# Minibinder substitutions against a Bacillales N-acetyltransferase

Target N-acetyltransferase: MGNIQLRQVMPDHADLAALIQKLDADLLNRYPEGEIFGLNFDDPKINEVEFLVAYSDEVPVGCGAIRPLDHESTELKRFFVEQAFRQQGIAKQILIELETRAKELGFKSIKLEAGAPQPEAIRFYKKHGYYEIDRYGEYVTCESSLCYEKRILEGV

Starting binder: MKYENLSKEEKKRYEEVLEKYRSIARELNEIMDELIEEFEELQKKEGAEKEAEEVKEKAREVRKKMNRNRRSIREFKRAYSNQ

A model of the two together, with the target as the first chain:
């Protein structure tokens, strides 16, 4: 019984930083460094980003974030689950919570980028209702980037 | 080593070095924004495929520098944290 707790954290939270470092190390094994896209934690706009950390028995095991793109859309970023904790539904729980928060913040869609070297991530997003869209923003110059979108609608 | 244990002069030097990394990050972001804008304009032009490819290569190199600078900032800050 994995009792997973999702917590919103500040950008400088140590558990978040450790998880992001692991994500970055994994990406460097898959991509040329010029094809890795990160967040600038020294940009004042970092305070508009919502970060979540997932805990299993007080151990940080995954993270994810949503960053506003414009008035109607937000972007899923820094989505990661520790390898030893994968295939336990943790990624789904993080994704669902971020989608819920995006709805509460008034966004109508979530966009994301994943590259061809991440076929399992692409299958995961497609399974959860994300469809392919044209590359946007910083991804327009990166041929390895595949971009996806899901429309999120708040019901009454 | 803890930041709070640094002398006044050592703290000043720390903040000056950190600000240099941050200034580099701002300049790289500006260059990247210009490259993205240039690429989008070139995509509208017939026959500009070679120029568009050159911009993509420049963007890739700038992004590499952006990623390295972010790592440097993280490592610099970590040297003065309570781990």

All structures and binding outcomes here are predicted from modeled interfaces, not measured.

## The central contacts

Problem: The binder's second helix places A59 against target T141, K64 against target E33, and I73 just within reach of target D42. True or false: A59L+K64E+I73M would cost predicted binding.

Solution: True, by a wide margin. No reliable pose emerges. Leucine may crowd T141, and glutamate may repel E33.

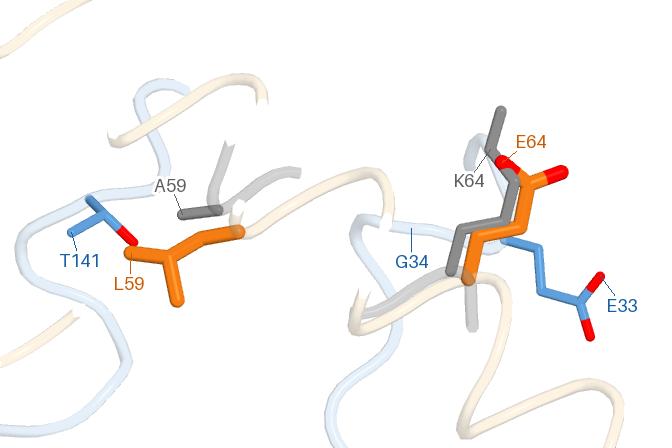
K64E and A59L near target E33, G34 and T141, with old side chains gray, new ones orange and target residues blue. Only one of the repeated predictions is pictured each time, with dashes for its possible hydrogen bonds; the text counts only contacts that most of the models share.

Problem: Binder R60 and R70 rest on target G34 and G38, while R71 forms a salt bridge with target E33. Describe the predicted effect of R60Q+R70Y+R71K.

Solution: Decline, a steep one, with no dependable placement. Removing positive charge near an acidic target loop may contribute.

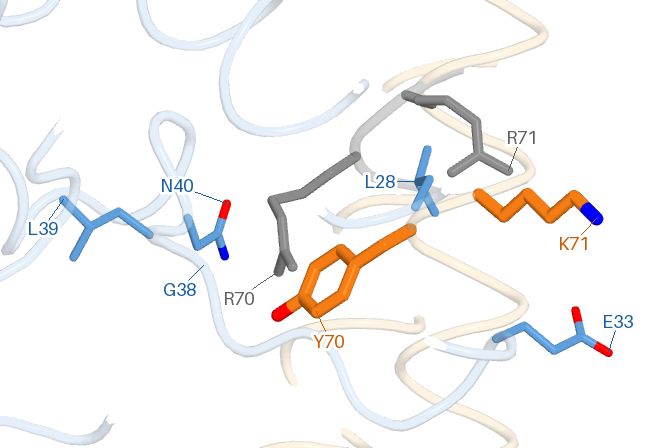
R70Y and R71K near target E33, G38, L39 and N40.

Problem: Binder E40 grazes target V140, R60 meets target G34, and R68 pairs with target E33. Is E40P+R60P+R68S likely to gain or lose affinity?

Solution: A heavy loss is predicted, with the pose unresolved. Prolines probably disrupt both helices, and serine cannot form a salt bridge.

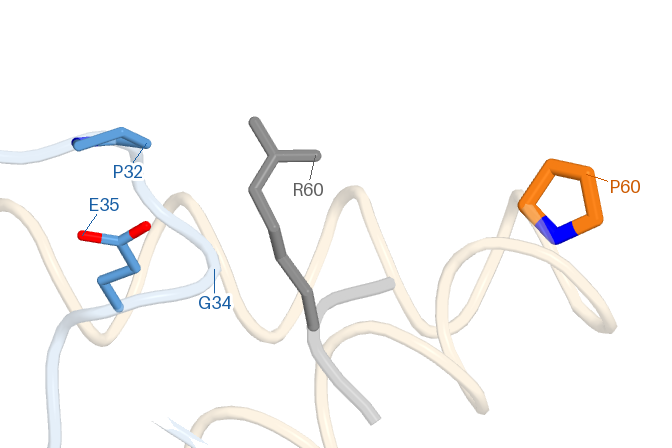
R60P laid onto the earlier design's pose, near target P32, G34 and E35.

## The binder's end and the flanking contacts

Problem: Late in the second helix, binder R74 bridges to target D24 and R78 hydrogen-bonds to target Q21. True or false: R74F+R78L would weaken predicted binding.

Solution: False; it improves, and this mutant becomes the current lead. F74 lies against target Q21, while L78 finds no lasting partner. This target helix may suit nonpolar neighbors better than flexible arginines, though neither substitution is tested alone.

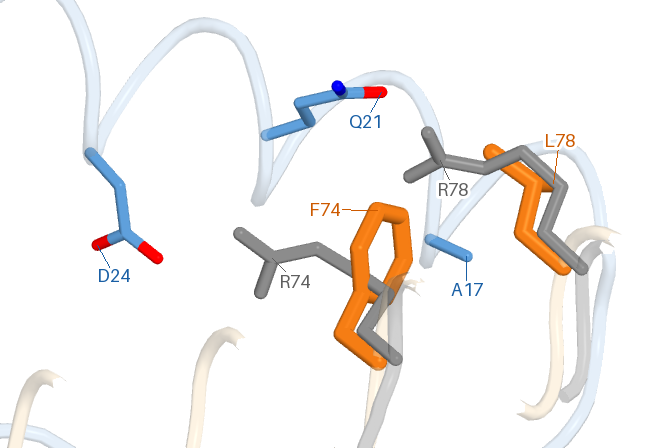
R74F and R78L near target A17, Q21 and D24.

Problem: In the first helix, binder L18 has no consistent partner and F39 sits against target V140 and T141. What verdict describes the modeled effect of L18M+F39Y?

Solution: Decline. The drop is large and the pose uncertain; the contacts do not explain why.

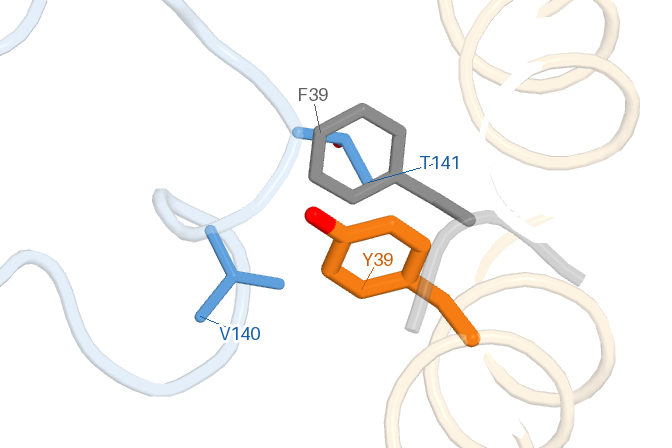
F39Y near target V140 and T141.

Problem: Binder K64 touches target E33, while terminal Q83 makes no regular contact. Assess whether K64V+Q83N is likely to gain or lose affinity.

Solution: It is expected to lose much, and no convincing complex forms. With so few contacts involved, the cause is unclear.

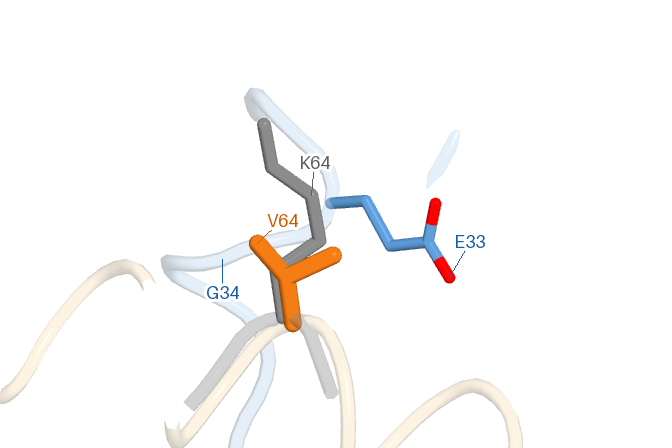
K64V near target E33 and G34.

Problem: Binder I36 meets target E138, and K64 meets target E33. Binder R63 lies against target G34 and F37, hydrogen-bonding to the G34 backbone and T141. True or false: I36L+R63S+K64R would reduce predicted binding.

Solution: True, sharply, leaving no reliable pose. Serine is probably too short to span arginine's partners.

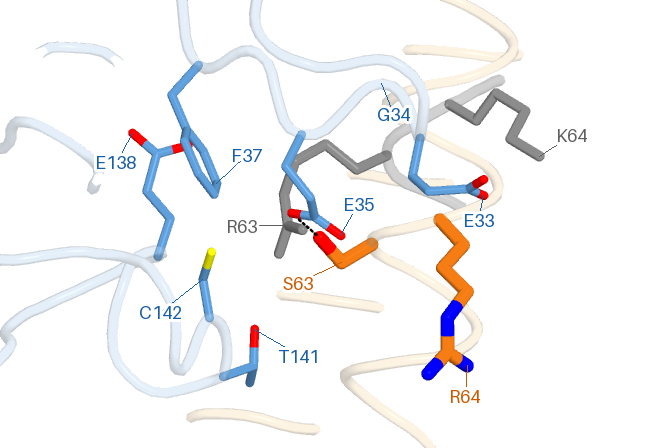
R63S and K64R near target E33, G34, F37 and T141.

Problem: Binder R22 and K77 both form salt bridges with target D42, and A59 faces target T141. Sum up the predicted effect of R22Y+A59Y+K77N.

Solution: Decline, and a severe one. The model cannot settle on a pose, plausibly because D42 loses its positive partners and tyrosine overfills alanine's space.

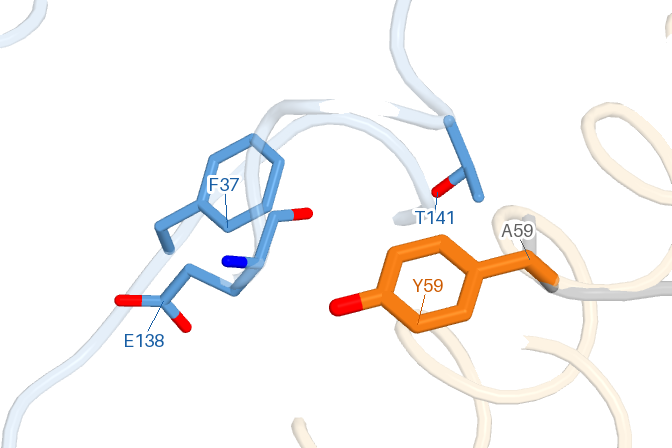
A59Y laid onto the earlier design's pose, near target F37, E138 and T141.

Problem: Binder F39 contacts target V140 and T141, and K77 pairs with target D42. Is F39Y+K77R likely to gain or lose affinity?

Solution: A major loss is predicted, without a trustworthy pose. Both substitutions are conservative, and the contacts offer no explanation.

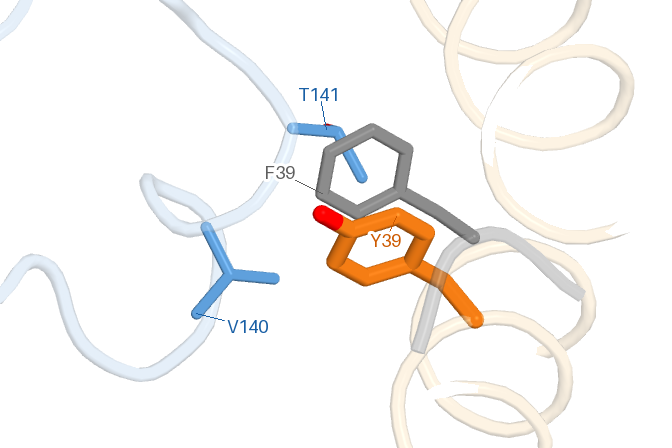
F39Y beside target V140 and T141.

Problem: Binder N29 brushes target N40, F39 meets target V140 and T141, and K64 meets target E33. True or false: N29K+F39Y+K64V would cost predicted binding.

Solution: False; it gains, giving a new lead. Y39 and V64 keep the same partners, while K29 has no stable one, so the contacts leave the gain unexplained. F39Y and K64V both appeared in poorer mutants, a reminder that combinations matter.

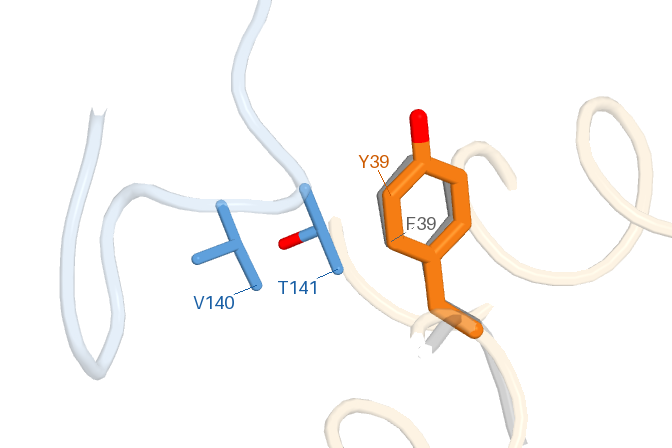
F39Y with target V140 and T141.

## The long target loop and its neighbors

Problem: Binder V64 touches target E33, N67 hydrogen-bonds to the backbone of target E33 and I36, and R70 rests on target G38. Describe the predicted effect of V64K+N67Y+R70Y.

Solution: Improvement; this becomes the current lead. The restored K64 still touches target E33. Y67 hydrogen-bonds to target D24 and nestles against L28, E33, I36 and G38, while Y70 covers target L39 and N40. Binder R60 gains a salt bridge to target E35 as R71 loses its own to E33. The rings probably fill this surface more fully, although R70Y also appeared in a poorer mutant and no substitution earns sole credit.

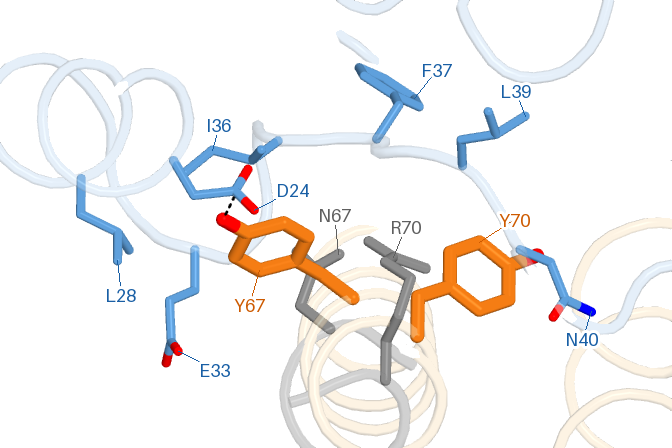
N67Y and R70Y near target D24, L28, I36, L39 and N40.

Problem: Binder E40 skims target V140, K56 touches target T141 and bridges to E143, and K64 meets target E33. Assess whether E40I+K56Q+K64Y is likely to gain or lose affinity.

Solution: It is predicted to lose substantially. I40 rests on target V140 and Y64 spreads over target P32, E33 and G34, but Q56 trades the salt bridge for a hydrogen bond. Binder Y67 also slips off target D24 and L28. These losses apparently outweigh the added packing.

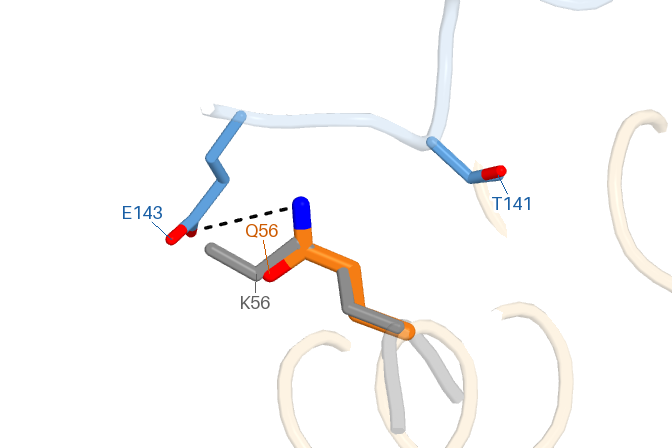
K56Q near target T141 and E143.

Problem: Binder R22 pairs with target D42, and E75 hydrogen-bonds to target Q21. Binder R63 spans target G34, F37, T141 and now C142. True or false: R22K+R63T+E75Q would weaken predicted binding.

Solution: True, greatly. K22 keeps the salt bridge, but Q75 loses its partner and T63 retains only target F37 and T141. The binder shifts, putting K56 near the similarly charged target R135. Threonine's short reach may loosen the fit.

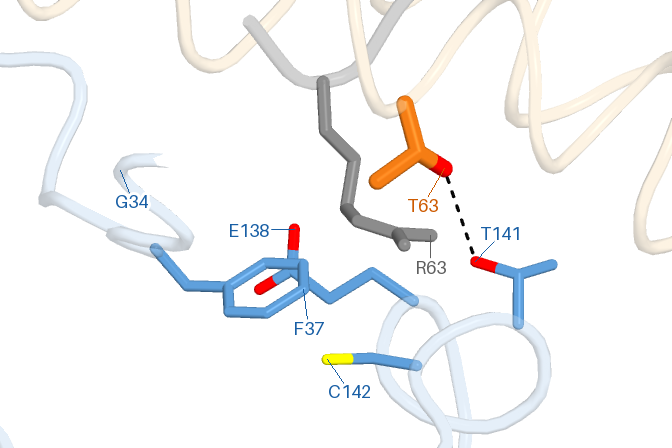
R63T near target G34, F37, T141 and C142.

Problem: Binder L18 now touches target D42, E40 grazes target V140, and R63 links target G34 and T141. What verdict describes the modeled effect of L18K+E40K+R63T?

Solution: Decline, a large one. Both lysines make only glancing contact, and T63 touches target G34 and F37 without arginine's hydrogen bonds. The pose moves, parting binder Y67 from target D24 and breaking R22's salt bridge to target D42. Shortening R63 is again a suspect.

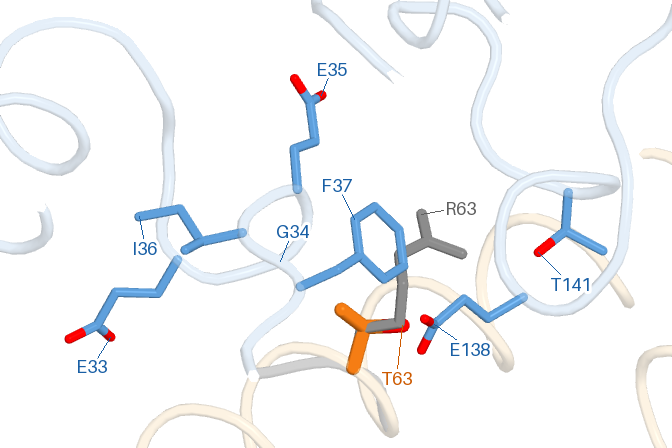
R63T near target G34, F37 and T141.

Problem: Binder R63 joins target G34 and T141, Y70 covers target L39 and N40, and Q83 now reaches target H13. Is R63A+Y70L+Q83N likely to gain or lose affinity?

Solution: A steep loss is expected, with no credible pose. Alanine cannot supply arginine's side-chain hydrogen bonds, and leucine probably covers less than tyrosine.

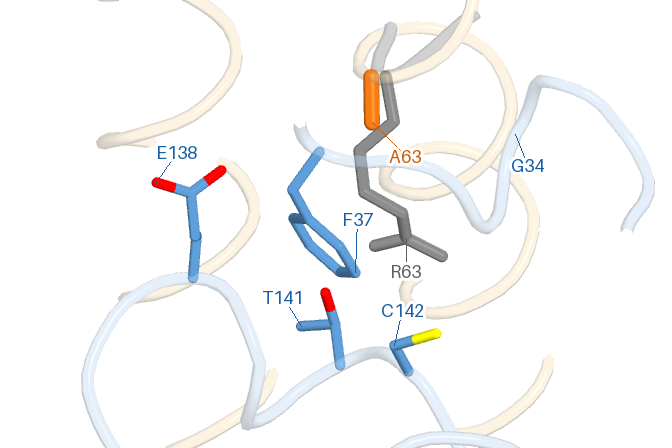
R63A laid onto the earlier design's pose, near target G34, F37, T141 and C142.

Problem: Binder K56 bridges to target E143, I73 rests on target D42, and L78 now meets target A17. True or false: K56P+I73T+L78R would cost predicted binding.

Solution: True, heavily; the placement becomes unreliable. Proline removes the charge and probably distorts the helix, while the other substitutions make nonpolar contacts polar.

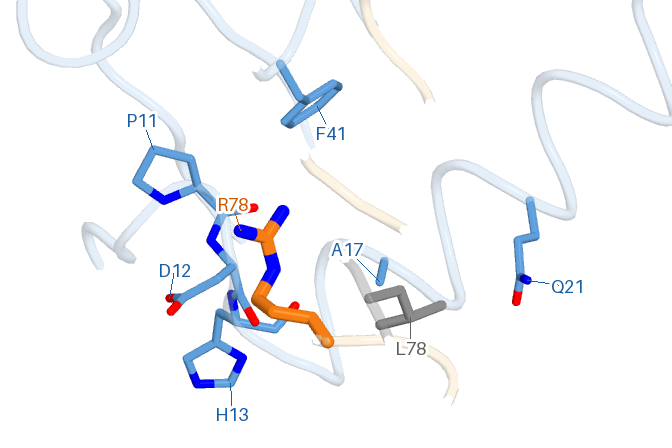
L78R laid onto the earlier design's pose, near target H13, A17 and Q21.

## The whole interface

The best design carries N29K+F39Y+N67Y+R70Y+R74F+R78L. It is predicted to bind far better than the starting binder, with a confidently modeled interface.

Its sequence: MKYENLSKEEKKRYEEVLEKYRSIARELKEIMDELIEEYEELQKKEGAEKEAEEVKEKAREVRKKMYRNYRSIFEFKLAYSNQ

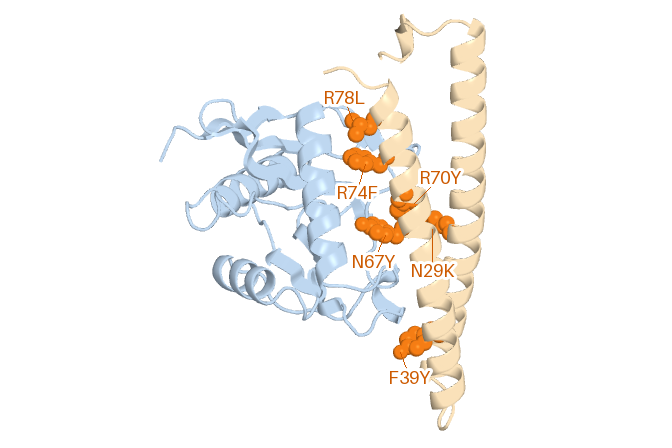
The final complex, with the target pale blue, the binder pale orange and side chains that differ from the start as orange spheres.

The predictions favor a second helix that combines positive charges with aromatic packing. Binder R63 appears central, reaching both the target's G34 backbone and T141. Positive side chains suit the target's acids: binder R22 and K77 at D42, K56 at E143, R60 at E35, and R68 at E33.

Rings are favored at binder 67, 70 and 74. Y67 reaches target D24, L28 and I36, Y70 covers target L39 and N40, and F74 now lies against target A17, I20 and F41, with L78 alongside. Binder Y39 and the small A59 flank target T141.

The predictions discourage helical prolines, bulk at 59, short side chains at 63, and removing the positive partners of target D42 or E143. Because every mutant combines substitutions, these preferences remain inferences.